# Fitting a minibinder to an acidic site on DEG43_13155

How does a small protein hold a surface where acidic side chains lie among hydrophobic ones and beside a glycine-rich loop? Burying the hydrophobic groups can also strip water from nearby charges and backbone atoms, which then need new partners. This is the problem posed by the target, nucleoid-associated protein DEG43_13155 from Actinomycetota.

Target sequence: MNLGSILGAAQDMQAKVVESQQRLAAATVQGQSGGGAVQIDVNGGFQFQRVKIDPSVIDANDPEMLEDLILAALHDCSAQVEAAQSRENPVGGLDLGGLGGLGGLFGG

Starting binder, a helical protein of 90 residues: SLERAVRLLERVFERMAGSKNPDEEIENFARVAVERGKYKRAMKLLKLLKKRIEKDKKDKKLKKLVDKFEKKLKKYYKESEEDDEEEENN

Folding the sequences together gives this model.
């Protein structure tokens, strides 16, 4: 049995996960709705950074349209973050399924 | 008012038609409308919006997007009814 080789492989994988987490935190993506009328900046760790709303979609007598657009933009944010997280999977070829997987390593 | 809501909706669709990913935009917007219980209001506004588009011979791109949005609304509404029926039967 070669415990040193197993531990070395685990340490290499850990380093790659840390680098991926750092790239995700630094990566900004944007969700949007209404053809860009609502724009929300978020990073790969779901830290929301900016909201921009075009005044053309603001109507004080009918706020529900803006509420719908904001929620649609937030849904788009989730899709963009998930895509960014998928691109930063450093452990290709390894099965990290199961309880306490990658989520715990990202330092949740 | 209904007329102001239709004009606002038209503006939103015009912006979405010029966007990078119009199909994704209308899908997300349709899903939100159904999730918030606004299917009937959305269909009412779309009926009026379609009349405005026909009257003014607006861009074919806009018309196609509005038709796609209506299709997505109906799809998500049907799915929401099926989920409610399953819960109710248990």
């Amino acid at each position: 049995m070669n415990l040193g080789s197993i531990l070395g492989a685990a340490q290499d994988m850990q380093a790659k996960v840390v680098e991926s987490q750092q790239r995700l935190a630094a990566a900004t993506v944007q969700g949007q709705s209404g053809g860009g009328a609502v724009q929300i900046d978020v990073n790969g760790g779901f830290q929301f950074q900016r909201v921009k709303i075009d005044p053309s979609v603001i109507d004080a007598n009918d706020p529900e349209m803006l509420e719908d657009l904001i929620l649609a933009a937030l849904h788009d944010c989730s899709a963009q973050v998930e895509a960014a997280q998928s691109r930063e999977n450093p452990v290709g070829g390894l099965d990290l399924g199961g309880l306490g997987g990658l989520g715990g390593l990202f330092g949740g | 008012s209904l007329e102001r809501a239709v004009r606002l909706l038209e503006r939103v669709f015009e912006r979405m038609a010029g966007s990078k990913n119009p199909d994704e935009e209308i899908e997300n917007f349709a899903r939100v409308a159904v999730e918030r219980g606004k299917y009937k209001r959305a269909m009412k506004l779309l009926k009026l919006l379609k009349k405005r588009i026909e009257k003014d011979k607006k861009d074919k791109k806009l018309k196609k997007l509005v038709d796609k949005f209506e299709k997505k609304l109906k799809k998500y509404y049907k799915e929401s009814e099926e989920d409610d029926e399953e819960e109710e039967n248990n």

Every structure and effect on binding here is computed, not measured. Each mutant is made from, and compared with, the parent sequence, meaning the best design so far. Residues belong to the binder unless marked as the target's.

## Mutant 1

Do L8->Y, M16->L and V32->M strengthen binding to the target?

Prediction: No, binding gets much weaker. In the parent sequence, L8 rests against target V57 and M65, M16 against target G34, and V32 against target D68, L71 and A72. The mutant has no reliable placement. Larger side chains at 8 and 32 may crowd the interface, but no single edit can be blamed.

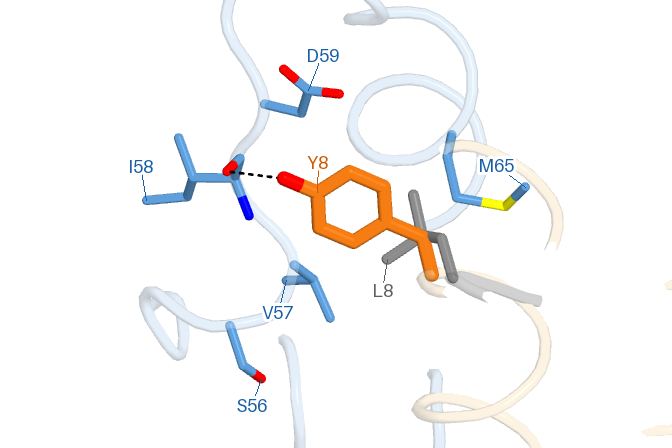
L8->Y near target V57 and M65, with the old side chain gray, the new one orange and target residues blue. The close-ups each come from a single predicted structure, whose polar contacts are dashed; some don't hold up in repeat predictions, and the text doesn't count them.

## Mutant 2

Would L8->I and R15->S tighten or loosen the grip on the target?

Prediction: Loosen it greatly. R15, on helix 1, lies along target G34, G35 and A37 and forms a salt bridge with target D54. Serine has neither that reach nor that charge, which may explain why no clear binding mode emerges, though isoleucine's different branching could also matter.

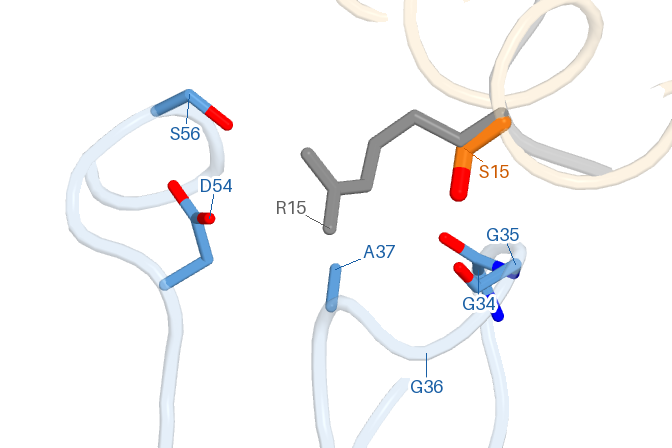
R15->S, overlaid on the parent's pose, near target G34, G35, A37 and D54.

## Mutant 3

What does K38->Y do to the strength of the complex?

Prediction: Weakens it sharply. K38, on helix 3, forms salt bridges with target E64 and D68 and a hydrogen bond to the target E64 backbone. This edit alone leaves the docking uncertain, suggesting that a neutral ring is a poor substitute for a flexible cation between two acids.

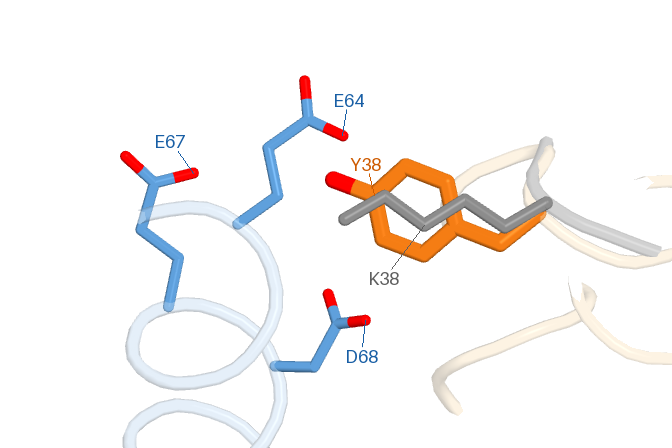
K38->Y, overlaid on the parent's pose, near target E64, E67 and D68.

## Mutant 4

With V32->L and R36->Y, would the binder hold the target more firmly?

Prediction: No, less firmly. On helix 2, L32 touches target A72 and H75 but gives up target D68 and L71. Y36 stays against target L71 and hydrogen-bonds to target H75, while arginine's salt bridges to target E67 and D68 disappear. The new contacts probably fail to repay the lost charge pairing.

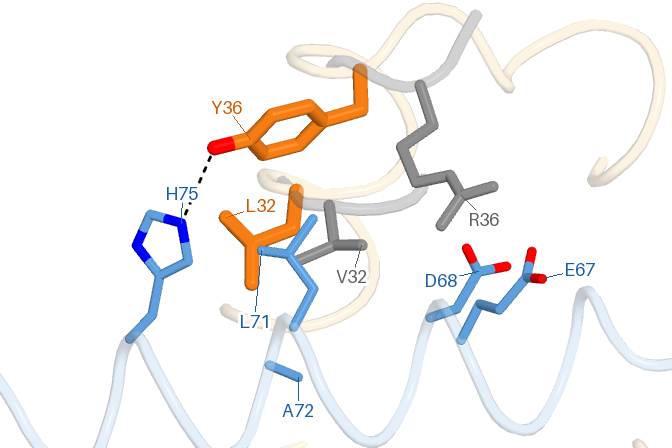
V32->L and R36->Y beside target E67, D68, L71, A72 and H75.

## Mutant 5

Will R15->K and E25->K let the binder engage the target more strongly?

Prediction: No, far less strongly. In the parent sequence, E25 hydrogen-bonds to target Q32 and the backbone of target G34 and G35. Lysine's charged amine cannot accept hydrogen bonds, so this reversal is a plausible reason the mutant finds no settled position. K15 keeps a charge suited to target D54, but its effect is not isolated.

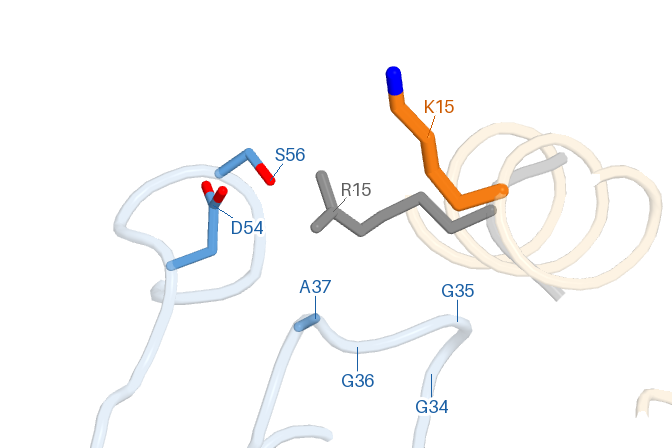
R15->K, overlaid on the parent's pose, near target G34, A37 and D54.

## Mutant 6

Do R11->Y, F29->L and K38->E strengthen binding?

Prediction: No, binding gets much weaker. The parent's R11 hydrogen-bonds to the target S56 backbone, and F29 covers target D68 and L69. The mutant cannot be placed with confidence. E38 probably repels target E64 and D68, although all three edits may contribute.

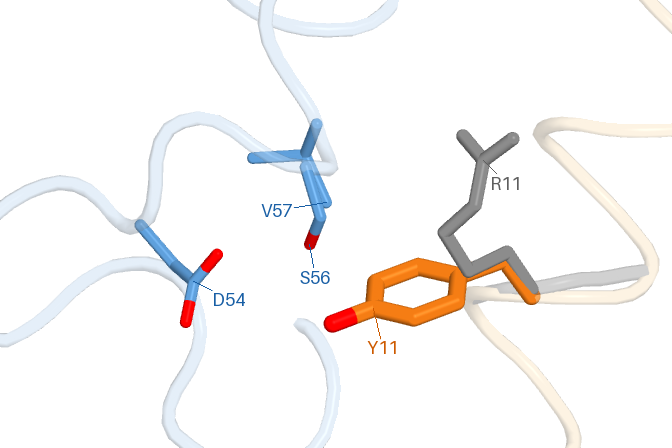
R11->Y, overlaid on the parent's pose, near target D54, S56 and V57.

## Mutant 7

Would F29->Y tighten or loosen the grip?

Prediction: Loosen it. The ring, on helix 2, still meets target L69 but no longer target D68. Tyrosine adds only a hydroxyl, which may be costly to bury here or may nudge the ring out of place.

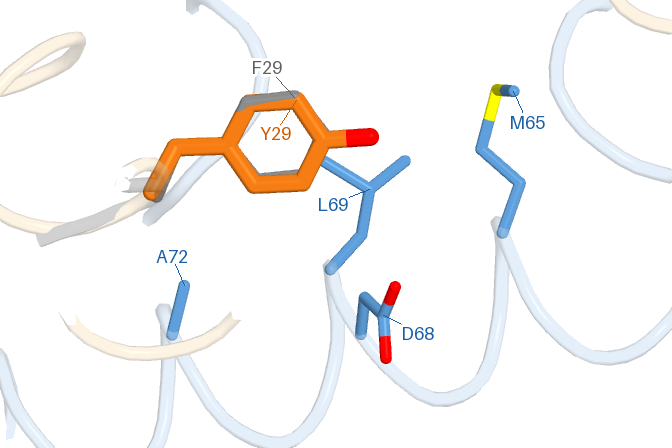
F29->Y among target M65, D68, L69 and A72.

## Mutant 8

What do R11->K, N28->D and K38->R do to the strength of the complex?

Prediction: Nothing notable. K11 only grazes target S56, and D28 loses steady contact with target A72. R38 pairs with target E67 and D68, where lysine pairs with target E64 and D68. The edits may each be mild or may offset one another. The starting design remains the parent sequence.

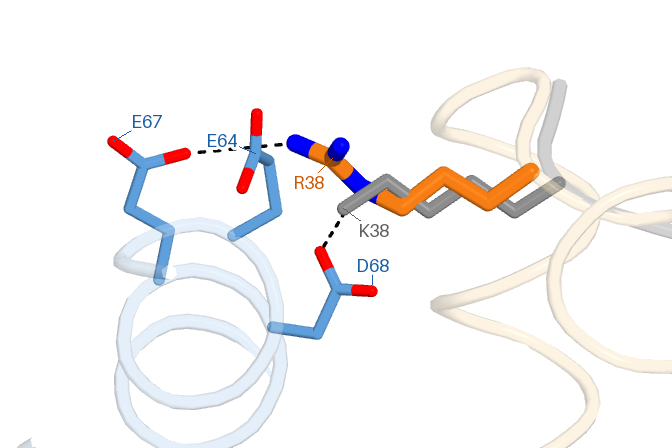
K38->R beside target E64, E67 and D68.

## Mutant 9

With E25->D, would the binder hold the target more firmly?

Prediction: Yes, more firmly. D25, on helix 2, gives up the hydrogen bond to target Q32, keeps those to the backbone of target G34 and G35, and nestles against target S33 and G34. The shorter acid probably fits this loop more closely, with less flexibility to lose on binding. The edit is carried forward.

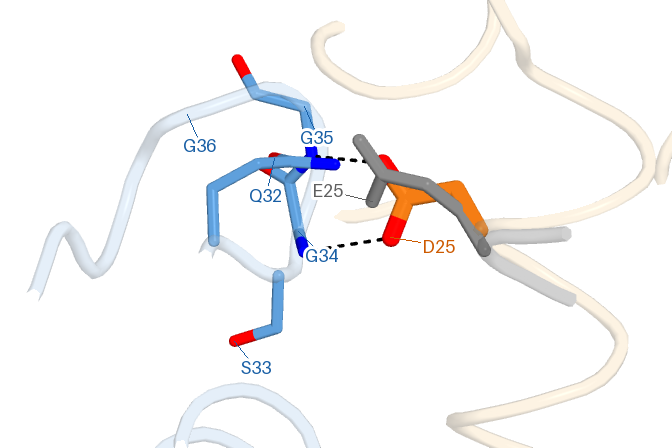
E25->D beside target Q32, S33, G34 and G35.

## Mutant 10

Will E24->R and V32->A let the binder engage more strongly?

Prediction: Yes, more strongly. E24 sits near the like charge of target D76, and R24 turns that encounter into a salt bridge. A32 still touches target D68, L71 and A72, perhaps letting helix 2 settle closer, since N28 and R31 gain contacts with target A72 and H75, respectively. K38 loses its bridge to target D68. Both edits are kept, their separate shares unknown.

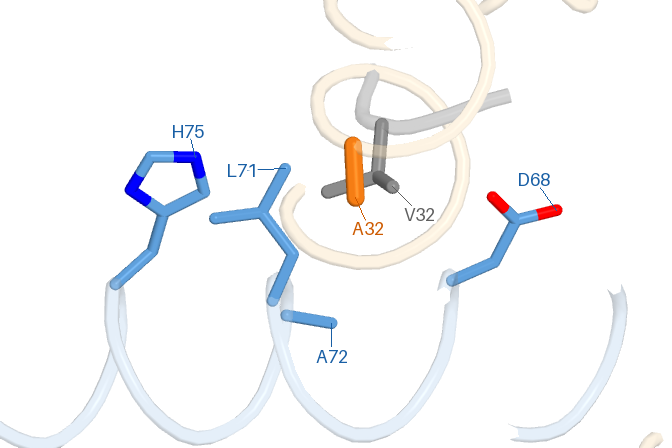
V32->A facing target D68, L71, A72 and H75.

## Mutant 11

Do D25->T and E35->N strengthen binding?

Prediction: No, binding gets much weaker. In the parent sequence, D25 holds the backbone of target G34 and G35, and E35 hydrogen-bonds to target H75. Without these two carboxylates, no dependable arrangement appears. Neutral threonine and asparagine are probably poorer hydrogen-bond acceptors here.

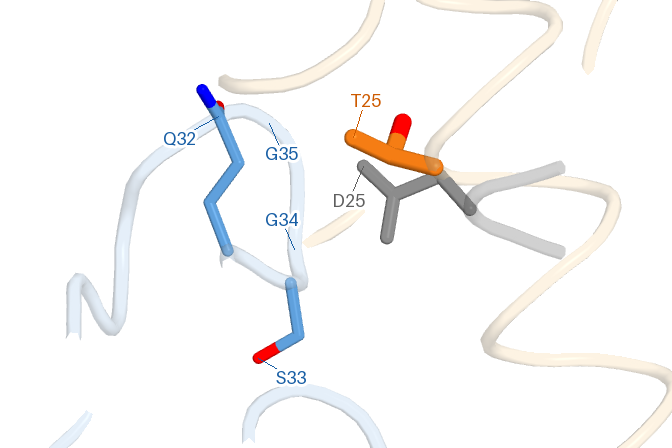
D25->T beside target Q32, S33, G34 and G35.

## Mutant 12

Would R4->L, A32->V and K38->E tighten or loosen the grip?

Prediction: Loosen it. L4 loses arginine's salt bridge to target D59. E38 replaces a bridge to target E64 with a negative charge near target E64 and D68. V32 touches the same target residues as alanine, so the charge changes are the likelier cause.

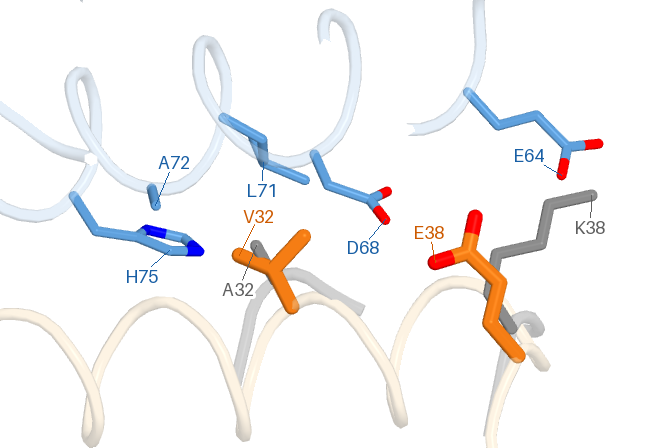
A32->V and K38->E near target E64, D68, L71 and A72.

## Mutant 13

What does E35->N alone do to the strength of the complex?

Prediction: Weakens it. The shorter, neutral N35 on helix 2 merely brushes target H75, losing the hydrogen bond, and A32 slips off target D68. The setback is smaller than in mutant 11, suggesting that D25->T adds its own cost there.

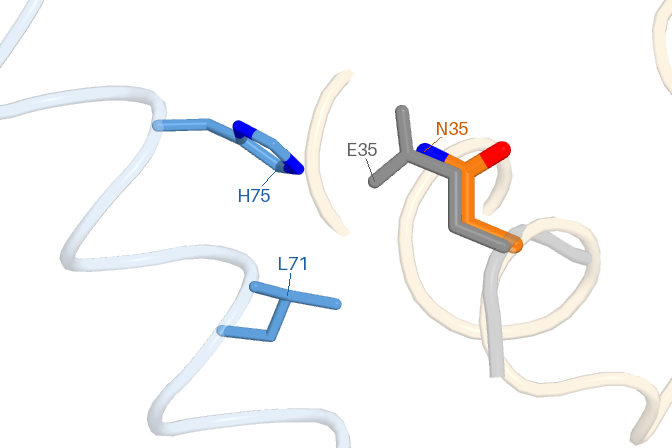
E35->N beside target L71 and H75.

## Mutant 14

With A32->E, would the binder hold the target more firmly?

Prediction: No, far less firmly. A32 fits against target D68, L71 and A72, whereas the mutant has no convincing docked position. Glutamate probably brings too much bulk to this spot and buries a negative charge beside an acid.

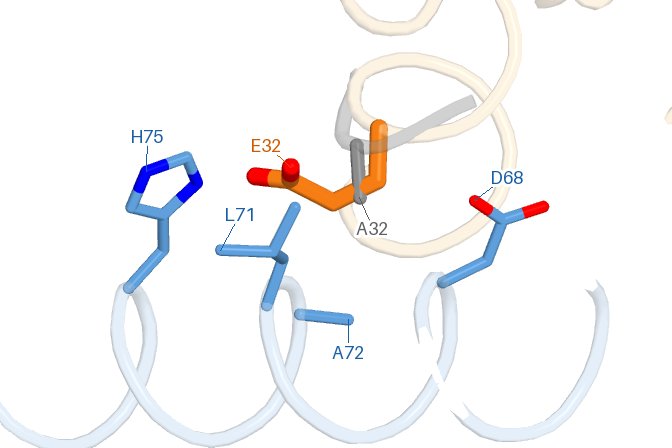
A32->E facing target D68, L71, A72 and H75.

## Mutant 15

Will A5->S, R15->K and K38->R let the binder engage more strongly?

Prediction: Yes, more strongly. A5 hardly reaches target D62, but the S5 hydroxyl hydrogen-bonds to it. K15 keeps the bridge to target D54, trading target G34 and A37 for target S56 and V57. R38 keeps the bridge to target E64 and adds one to target D68, while R41 loses its bridges to target D62 and E64.

All three edits are carried forward, with none individually credited. Lysine's acceptability at 15 here points toward E25->K as the trouble in mutant 5.

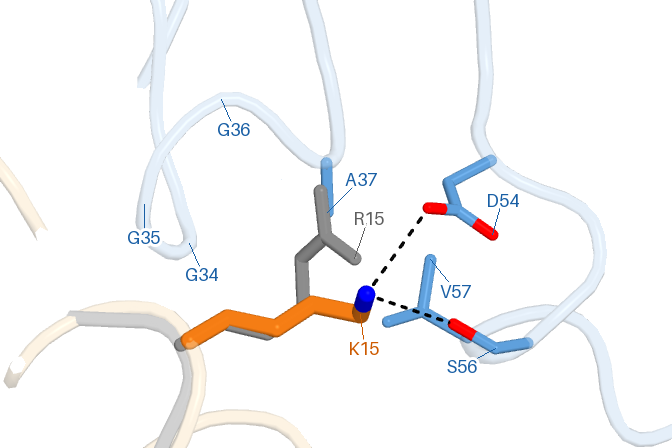
R15->K near target G34, A37, D54, S56 and V57.

## Mutant 16

Do S1->Q and R38->F strengthen binding?

Prediction: No, binding gets much weaker. Q1 loses the backbone hydrogen bond that S1 makes to target N61. F38 still lies against target E64 and D68 but cannot form salt bridges, and D25 loses some contact with the target's glycine loop. Together with mutant 3, this suggests that packing cannot replace charge at 38.

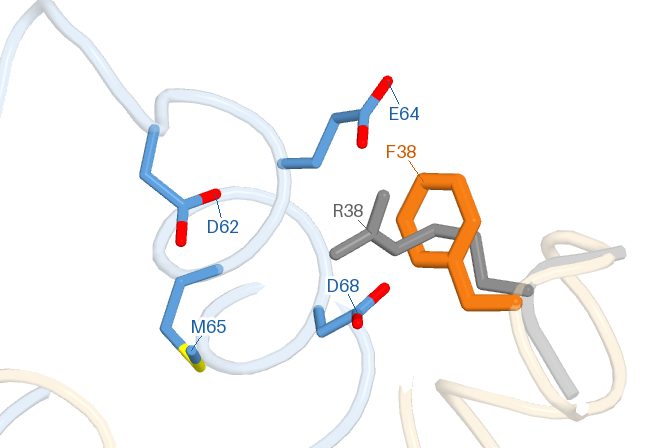
R38->F near target D62, E64, M65 and D68.

## The resulting design

Mutant 15 is the best overall and is predicted to bind far better than the start. It carries A5->S, R15->K, E24->R, E25->D, V32->A and K38->R.

Final sequence: SLERSVRLLERVFEKMAGSKNPDRDIENFARAAVERGRYKRAMKLLKLLKKRIEKDKKDKKLKKLVDKFEKKLKKYYKESEEDDEEEENN

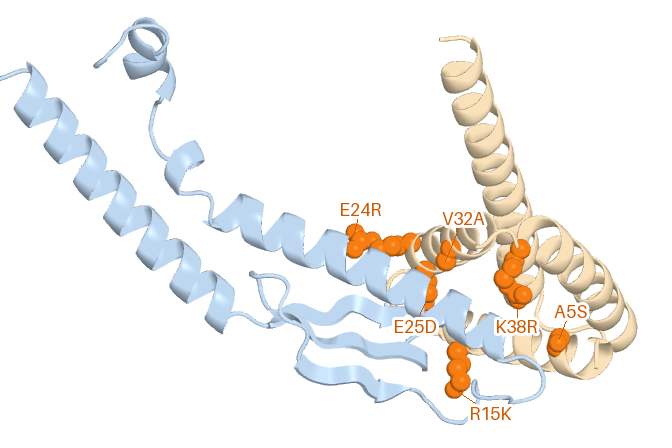
The whole final complex, with the target pale blue, the binder pale orange and side chains that differ from the start as orange spheres.

## What does this target want from a binder?

The predictions favor positive side chains facing the target's acids: R4 at target D59, K15 at target D54, R24 at target D76, R36 at target E67 and D68, and arginine or lysine at 38 for target E64 and D68. Among these, only position 38 is tested by a lone edit.

They also favor a compact hydrophobic center, with L8, L9, V12 and F29 over target V57, M65 and L69, and a small residue at 32 against target L71 and A72. Around it, hydrogen-bonding groups need suitable reach: a short aspartate at 25 for the backbone of target G34 and G35, glutamate at 35 for target H75, and possibly serine at 5 for target D62.

The predictions argue against aromatic or acidic residues at 38, glutamate at 32, tyrosine at 29 and asparagine at 35. With less certainty, because the edits come in combination, they also discourage adding bulk at 32, replacing L8, and removing the charge at 15, 25 or 36.